Designing a minibinder against RNA polymerase sigma70 factor

The starting design is a helical minibinder of 79 residues, set against an RNA polymerase sigma70 factor from Bacilli, or possibly one domain of it. Every structure and outcome here comes from prediction, and none from measurement.

Target sequence: MDKQILQAIRQKQELGVTLLLEHYGGLLNAIVRKYIAGRPQEMEECMADIVVAIWYHIDDFDATKNDFKNWIAVIAKFKAIDRLRKIERQQTTVELPEQLATTQDVELDWHTILRQLPQKEQEIFQKYYFEGLAAKEIAQHYQTKASWVHNKLSRSRQKLRTLFLKDEV

Starting binder: EKEEEEEAAIVFLLFSSEIARAVASGPLSDREIVALALRKFRRKIGSPSPRALFFFSVLVRVFIRILRFERRERRRRRR

The predicted pose of the binder on its target:
């Protein structure tokens, strides 16, 4: 897993961020929580700072001299301490105006990828992710259980994840 | 738990082009872009868990930072 994360981040693939957070997000969050507990938005900002630091400094990581887990843990600690210092100097409460953004269907990269799924899985994926139907509503459409729909979505996500990681063959 | 994170990652990919355009076209602050993306995520998933919301929010914040930094470094024409 570390090799996949490293390669994706070195190649500036967006999936590298997703893999890093899926595999190490718990570790990084635990470190951040030691310094910034009880401040959810600041923890999210700190996590983003950590990931960005990893993203831009990945070529500084030397696997022959350090363990990747230890390397990212050190970055997380320093970023959490830096964030705590900023919080102690600032009080920032920002209520963002709600902005009605029109949802645009994002069909770009998805058309090629989705065609790799069986037709029924494509339909279920479309209804759930693009049309916003709940699994129960989709299950009613197919006269089945919500658990069946969740199972299909889980399998579809796994297939798409594999295809996305390979990028292009 | 991992299933929720995988779902959030897929939804992020769905919105990534829209997020990129919002960053590029410019009137919204990073916080406003995050708030809008989270609103869309809640509408897409219905009742996402706090864990899924956290994961999605971090993804969006990372992506915005990368897009803004890379624009400064590359100085390419964009439309």
């Amino acid at each position: 897993m570390d090799k996949q994360i490293l390669q994706a981040i070195r190649q500036k693939q967006e999936l590298g961020v997703t893999l890093l957070l899926e595999h190490y997000g718990g570790l990084l969050n635990a470190i951040v929580r030691k310094y910034i507990a009880g401040r959810p938005q600041e923890m999210e900002e700190c996590m983003a700072d950590i990931v960005v630091a990893i993203w831009y400094h990945i070529d500084d990581f030397d696997a022959t001299k350090n363990d990747f887990k230890n390397w990212i843990a050190v970055i997380a600690k320093f970023k959490a301490i830096d964030r705590l210092r900023k919080i102690e100097r600032q009080q920032t409460t920002v209520e963002l105006p709600e902005q009605l953004a029109t949802t645009q269907d994002v069909e770009l990269d998805w058309h090629t990828i989705l065609r790799q799924l069986p037709q029924k899985e494509q339909e279920i994926f479309q209804k759930y992710y693009f049309e916003g139907l709940a699994a129960k509503e989709i299950a009613q459409h197919y006269q089945t259980k919500a658990s069946w729909v969740h199972n299909k979505l889980s399998r579809s996500r796994q297939k798409l994840r594999t295809l996305f990681l390979k990028d292009e063959v | 738990e991992k299933e929720e994170e995988e779902e959030a990652a897929i939804v992020f990919l769905l919105f990534s082009s829209e997020i990129a355009r919002a960053v590029a076209s410019g009137p919204l602050s990073d916080r406003e872009i995050v708030a809008l993306a989270l609103r869309k995520f809640r509408r897409k998933i219905g009742s996402p868990s706090p864990r899924a919301l956290f994961f999605f929010s971090v993804l969006v914040r990372v992506f915005i930072r990368i897009l803004r930094f890379e624009r400064r470094e590359r100085r390419r024409r964009r439309r």

The binder's third helix lays nonpolar side chains along target Leu21, Met47, Ala48, Val51, Trp55 and Tyr56, while its arginines pair with target Glu44, Glu45 and Asp49. Its first helix reaches target Thr18 and a region that includes Trp110, Tyr129 and Arg157, and its second makes scattered contacts. Each new design is made from, and compared with, the best so far, called the reference.

1. What happens with arginine in place of Ser16 and alanine in place of Arg74, where neither old residue has a steady hold on the target? The modelled interface improves greatly, and this design becomes the reference. Binder Arg16 forms a salt bridge with target Glu14, Ala74 stays free, and binder Ile10 gains contact with target Arg161. The new charge pair is the likeliest cause, though the replacements are not tested separately.

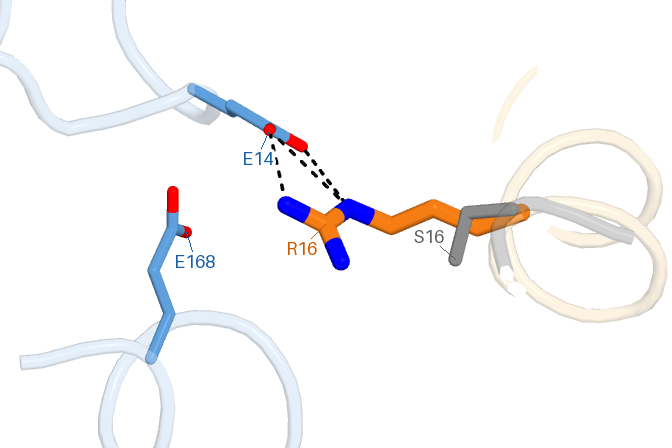
Arginine in place of binder Ser16, near target Glu14 and Glu168, with the old side chain gray, the new one orange and target residues blue. Only one of the repeated predictions is pictured each time, with dashes for its possible hydrogen bonds; the text goes by what most predictions agree on, which may be fewer bonds.

2. Binder Phe55 rests on target Leu21 and Glu22, while binder Arg65 pairs with target Glu45 and Asp49. How does the design fare with tryptophan in place of Phe55 and lysine in place of Arg65? Predicted affinity is far lower, so the reference stays. The tryptophan meets target Leu21, Gly25 and Met47, and the pose shifts. The lysine keeps the salt bridges but lacks arginine's hydrogen bond to the Glu45 backbone. The bulkier ring, the lost bond or both could be responsible.

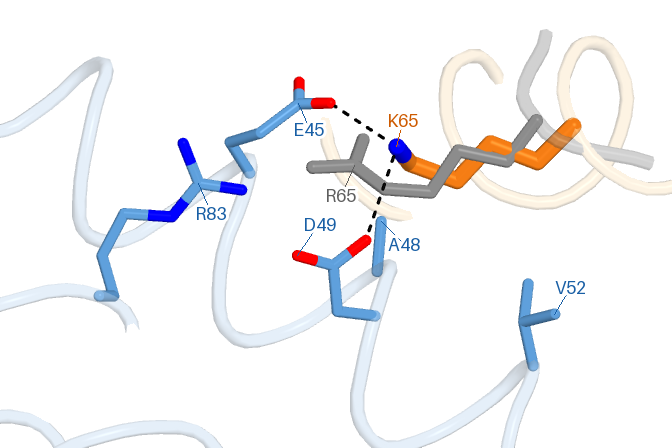
Lysine in place of binder Arg65, with target Glu45, Ala48, Asp49, Val52 and Arg83.

3. What about asparagine in place of Glu32, which has no lasting contact, and glutamine in place of Phe55, the ring on target Leu21 and Glu22? The pair is predicted to destabilize the complex and is dropped. Binder Asn32 remains unengaged, Gln55 only grazes the target, and the binder moves. Losing a broad nonpolar face against Leu21 is the more plausible cause.

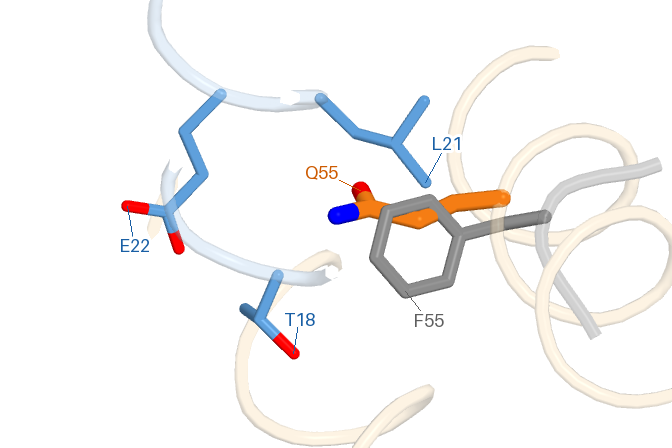
Glutamine in place of binder Phe55, beside target Thr18, Leu21 and Glu22.

4. Binder Glu3 pairs with target Arg157, and binder Ile10 lies against target Phe125, Arg157 and Arg161. What follows from lysine in place of Glu3 and serine in place of Ile10? The replacements are predicted to boost binding, giving a new reference. Neither new residue holds the target steadily, and as the pose shifts the first helix also loses contacts with target Trp110 and Tyr129. These losses do not explain the gain.

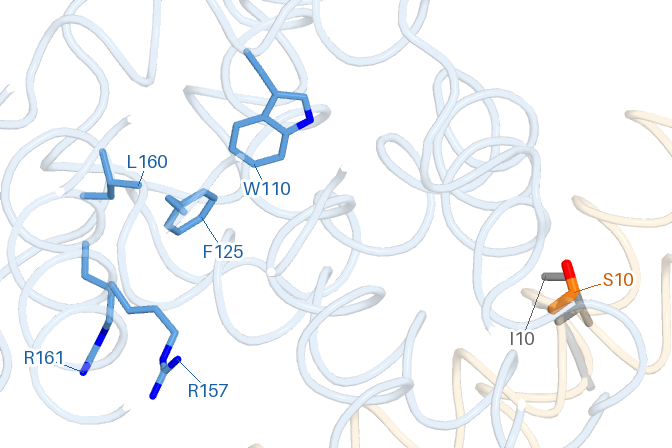
Serine in place of binder Ile10, with target Trp110, Phe125, Arg157, Leu160 and Arg161.

5. Binder Glu5 brushes target Leu21 and Glu22, where binder Phe55 sits. How does this patch take valine in place of Glu5 and tyrosine in place of Phe55? Predicted affinity is higher, and both join the reference. The valine settles on Leu21 and Glu22, the tyrosine on target Leu21 and Gly25, and binder Lys2, Ala9 and Phe54 gain contacts, although Val58 and Val62 lose some. Removing an acid beside Glu22 while keeping a ring on Leu21 may help, but the credit cannot be divided.

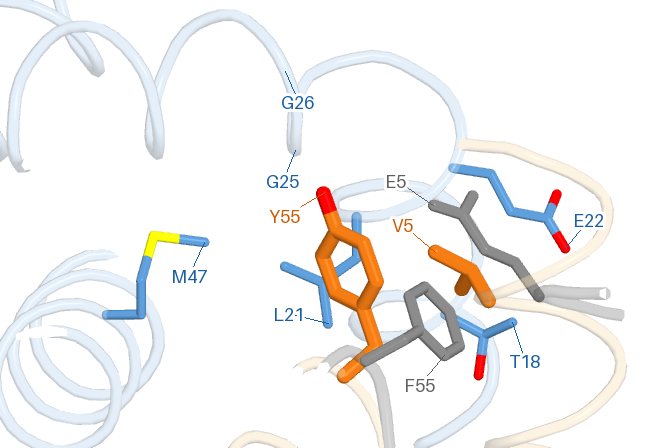
Tyrosine in place of binder Phe55 and valine in place of Glu5, around target Leu21, Glu22 and Gly25.

6. Binder Val58 touches target Glu44 and Met47, and binder Arg61 forms salt bridges with target Glu44 and Glu45. What comes of isoleucine in place of Val58 and histidine in place of Arg61? The change is predicted to be neutral, and the reference stands. Isoleucine keeps valine's partners, while histidine lies on target Glu45 and Ala48 without the bridges. Binder Arg31 now pairs with target Glu42 and Glu45, which may compensate.

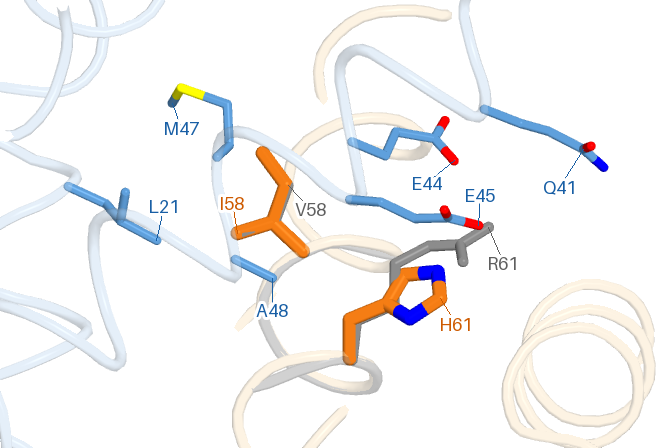
Isoleucine in place of binder Val58 and histidine in place of Arg61, near target Glu44, Glu45, Met47 and Ala48.

7. Binder Arg51 skims target Asn29, and binder Phe69 leans on target Tyr56 and Val169. What do lysine in place of Arg51 and arginine in place of Phe69 do? Predicted affinity is about the same, and neither is kept. The lysine finds no steady partner. The arginine still lies on Tyr56, so its long side chain may stand in for the ring.

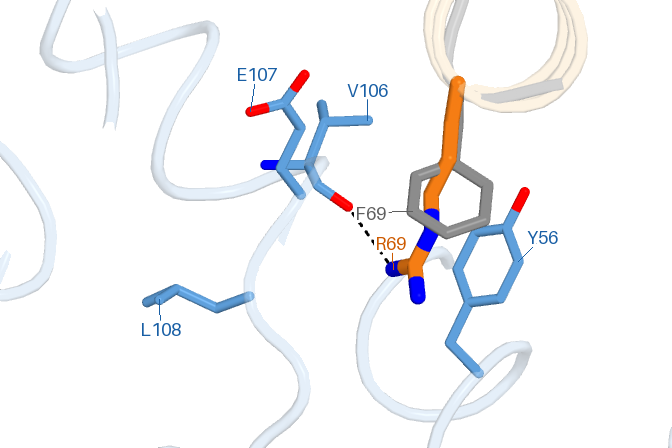
Arginine in place of binder Phe69, with target Tyr56, Val106, Glu107 and Leu108, the old binder laid onto the new pose.

8. And tyrosine in place of Lys2, which rests on target Glu22, with asparagine in place of Arg51, at the fringe of target Asn29? The modelled interface holds level, leaving the reference unchanged. The tyrosine takes over the Glu22 contact and the asparagine is free, suggesting that neither position needs a positive charge.

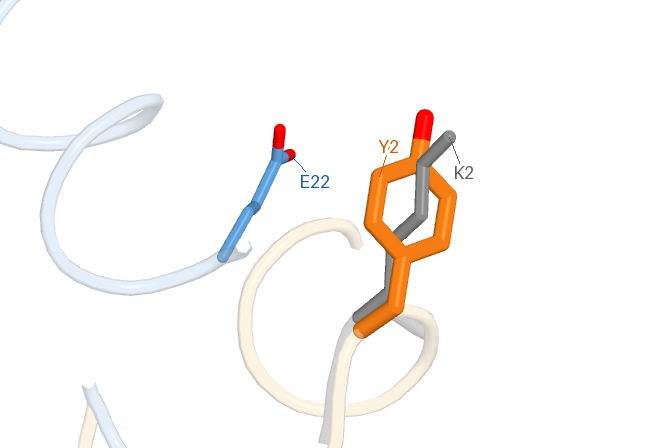
Tyrosine in place of binder Lys2, beside target Glu22.

9. What should we expect from serine in place of Lys2, next to target Glu22, and leucine in place of Arg61, the partner of target Glu44 and Glu45? Together they are predicted to be neutral and are not adopted. The serine hardly reaches Glu22, while the leucine covers target Glu44, Glu45 and Ala48. That packing, with a new salt bridge from binder Arg31 to Glu44, may offset the lost charge pairs.

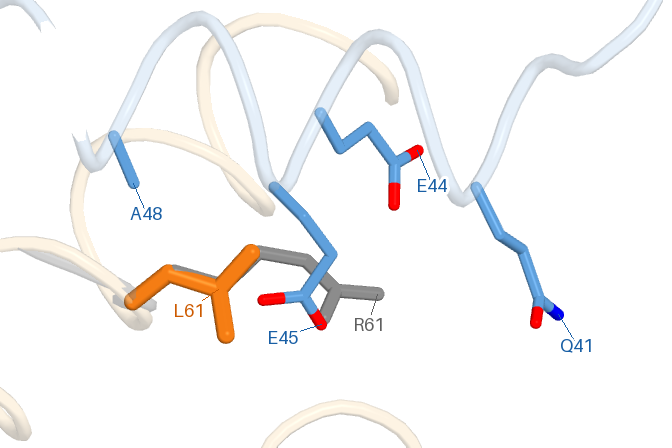
Leucine in place of binder Arg61, with target Gln41, Glu44, Glu45 and Ala48.

10. Binder Val58 sits on target Glu44 and Met47, and binder Arg65 bridges target Glu45 and Asp49. What is the effect of leucine in place of Val58 and glutamate in place of Arg65? The modelled interface deteriorates sharply, and the design is set aside. The leucine finds target Leu21, Met47 and Ala48, but the glutamate retains only target Val52. Putting a negative charge beside the target's acids probably does most of the harm, though the leucine may contribute.

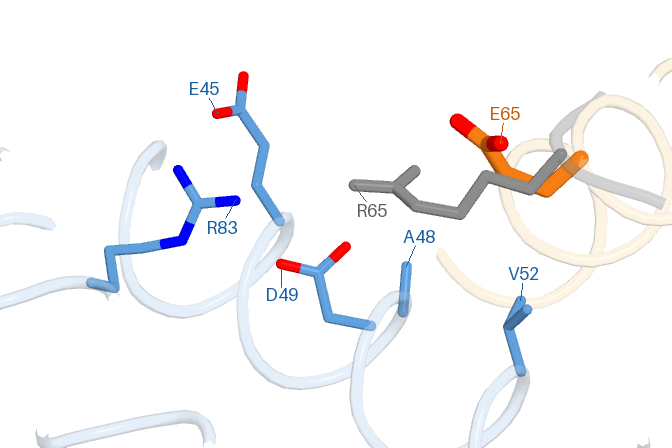
Glutamate in place of binder Arg65, with target Glu45, Ala48, Asp49, Val52 and Arg83.

11. Binder Glu6 lies near the like charge of target Glu22, and binder Arg51 just reaches target Asn29. Where do tyrosine in place of Glu6 and glutamine in place of Arg51 lead? Predicted binding is essentially unchanged, so the reference remains. The tyrosine only brushes Glu22 and the glutamine has no steady contact. Any repulsion relieved here appears to matter little.

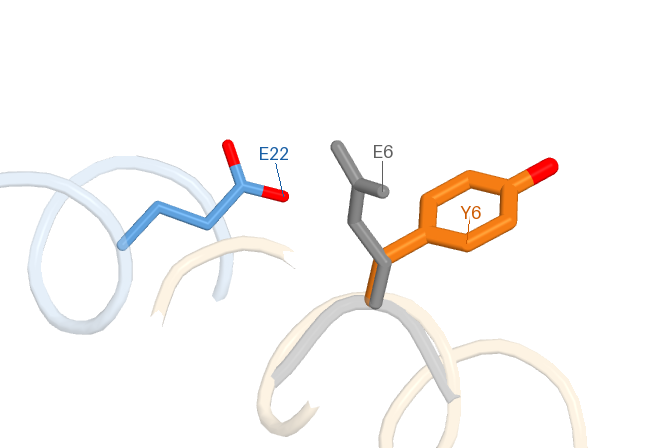
Tyrosine in place of binder Glu6, near target Glu22.

12. How about phenylalanine in place of Leu59, which touches target Leu21, and glycine in place of Arg65, the partner of target Glu45 and Asp49? This design is predicted to diminish binding and is discarded. The ring spreads over target Val17, Thr18 and Leu21, while glycine makes only glancing contact with target Val52. The missing salt bridges, perhaps with glycine's weak preference for helices, likely outweigh any added packing.

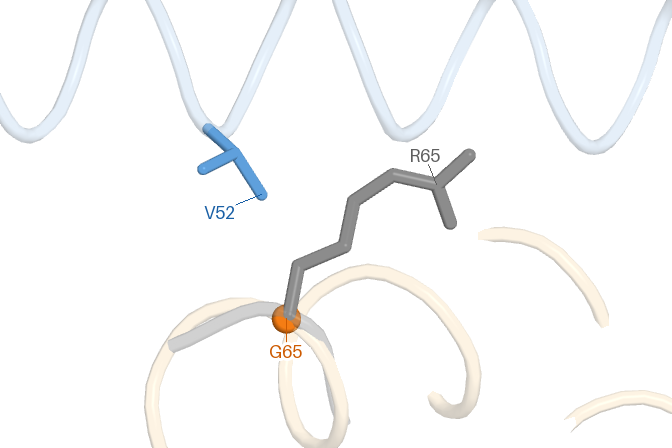
Glycine in place of binder Arg65, near target Val52, the old binder laid onto the new pose.

13. Binder Ile66 nestles against target Trp55 and Tyr56, and binder Arg51 grazes target Asn29. What results from methionine in place of Ile66 and alanine in place of Arg51? The predicted effect is neutral, and the reference is retained. Methionine meets the same rings and alanine is unengaged, so another nonpolar chain of similar size seems to serve at position 66.

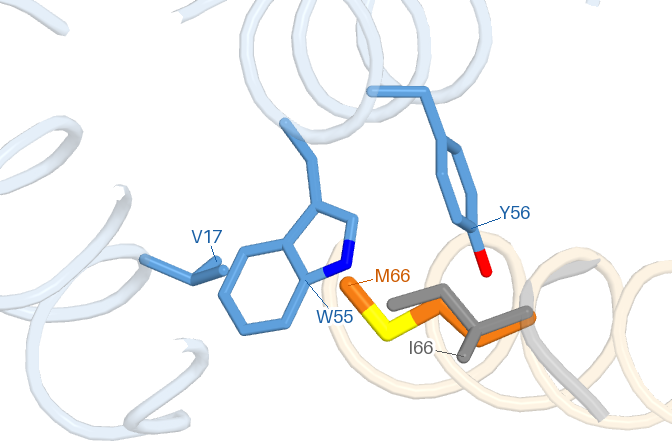
Methionine in place of binder Ile66, with target Val17, Trp55 and Tyr56.

14. Binder Phe54 contacts target Asn29, Met43, Glu44 and Met47, and binder Phe69 contacts target Tyr56 and Val169. What if each gains a hydroxyl, with tyrosine in place of both Phe54 and Phe69? Predicted affinity stays level, and neither is carried forward. Binder Tyr54 hydrogen bonds to Asn29 but leaves Met47, while binder Tyr69 keeps only Tyr56. The new bond and the lost packing may cancel.

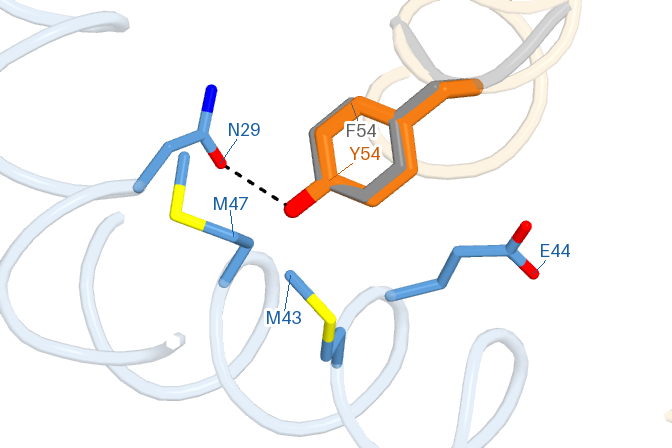
Tyrosine in place of binder Phe54, among target Asn29, Met43, Glu44 and Met47.

15. Binder Val5 rests on target Leu21 and Glu22, and binder Val62 on target Ala48, Val51 and Val52. How do isoleucine in place of Val5 and arginine in place of Val62 fare? The modelled interface is about as good as before, and the reference stays. Isoleucine keeps the same neighbors. Arginine runs along target Val17, Ala48 and Val51 to pair with target Glu14, probably fitting because its stem is nonpolar and its tip finds an opposite charge.

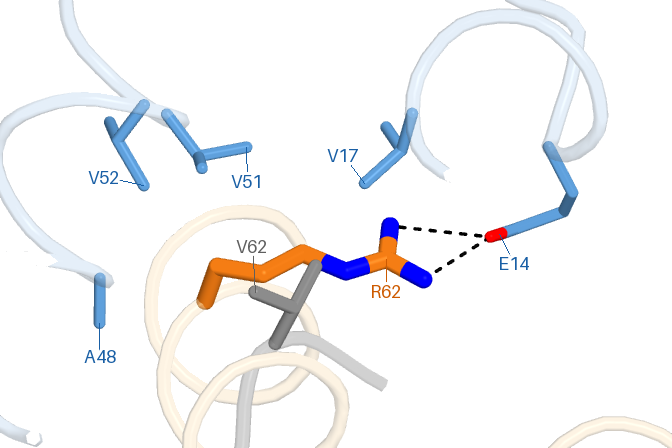
Arginine in place of binder Val62, with target Glu14, Val17, Ala48, Val51 and Val52.

16. What of asparagine in place of Val58, over target Glu44 and Met47, and glutamate in place of Val62, over target Ala48, Val51 and Val52? The pair is predicted to be strongly deleterious and is rejected. The binder cannot be placed reliably, so its new contacts are unknown. Short polar groups may suit this nonpolar strip poorly, and nearby target acids may repel the glutamate.

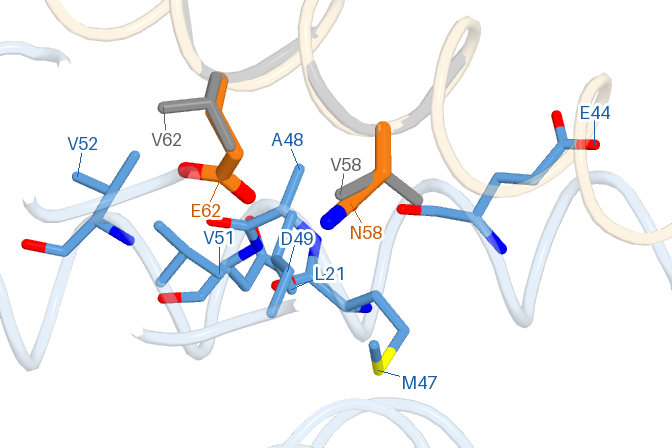
Asparagine in place of binder Val58 and glutamate in place of Val62, laid onto the earlier design's pose near target Glu44, Met47, Ala48, Asp49 and Val51.

17. Binder Phe54 spans target Asn29, Met43, Glu44 and Met47, and binder Leu59 touches target Leu21. What happens with tyrosine in place of Phe54 and lysine in place of Leu59? Predicted affinity is much the same, and the reference holds. The tyrosine again hydrogen bonds to Asn29. The lysine trades Leu21 for a hydrogen bond to target Thr18, which may be why a charge is tolerated there.

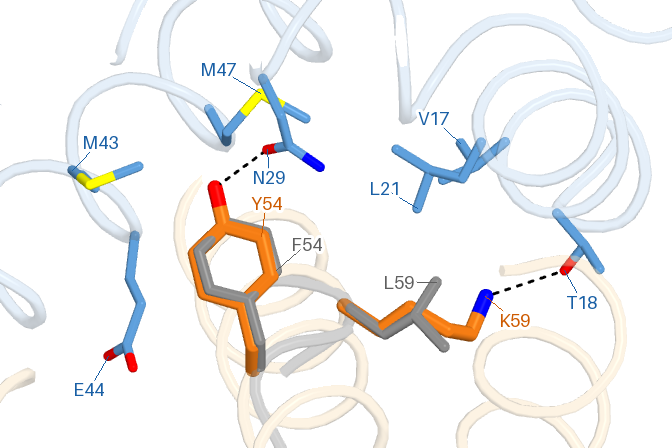
Tyrosine in place of binder Phe54 and lysine in place of Leu59, with target Thr18, Leu21, Asn29, Met43 and Glu44.

18. What do we get from lysine in place of Arg51, which skims target Asn29, and tyrosine in place of Phe69, which lies on target Tyr56 and Val169? The design is predicted to be neutral and is not taken up. The lysine has no steady partner, and the tyrosine keeps Tyr56 alone, suggesting that Val169 contributes little.

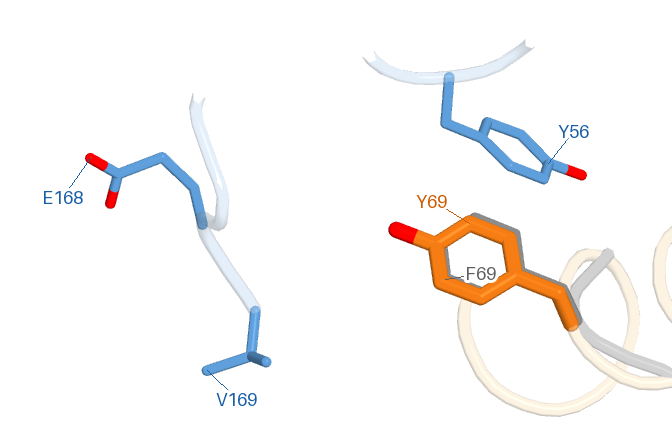
Tyrosine in place of binder Phe69, near target Tyr56, Glu168 and Val169.

The best design overall is the fifth, carrying Lys3, Val5, Ser10, Arg16, Tyr55 and Ala74. Its interface is modelled with confidence, and its predicted affinity is far higher than that of the start.

Final binder: EKKEVEEAASVFLLFRSEIARAVASGPLSDREIVALALRKFRRKIGSPSPRALFYFSVLVRVFIRILRFERREARRRRR

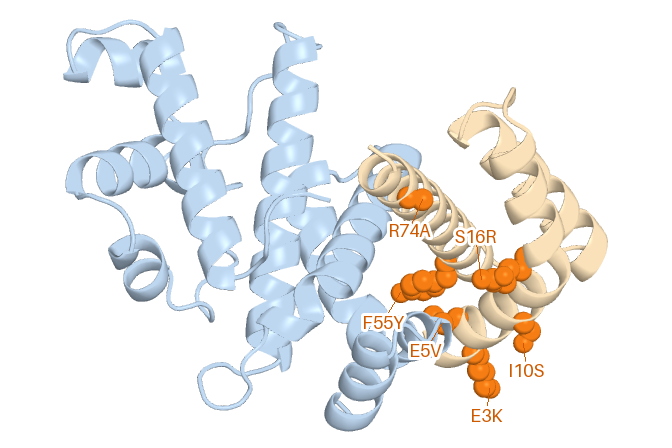
The final complex, with the target pale blue, the binder pale orange and side chains that differ from the start as orange spheres.

What, then, does this target want? The predictions favor an interface carried by the binder's third helix: phenylalanine or tyrosine at 54, tyrosine at 55 against target Leu21, and nonpolar side chains at 58, 62 and 66, although arginine is tolerated at 62. They favor arginine at 65, facing target Glu45 and Asp49. Every design that replaces it fares worse, though always alongside another replacement. On the first helix they favor valine or isoleucine at 5 and arginine at 16, opposite target Glu14, while contacts around target Arg157 appear dispensable.

Binder positions 2, 6, 51, 59, 61 and 69 accept some variety without predicted gain. The changes to avoid, judging from paired replacements, are losing Arg65, putting glutamine at 55, combining tryptophan at 55 with lysine at 65, and bringing short polar or acidic side chains to 58, 62 and 65, where the target offers a nonpolar strip bordered by acids.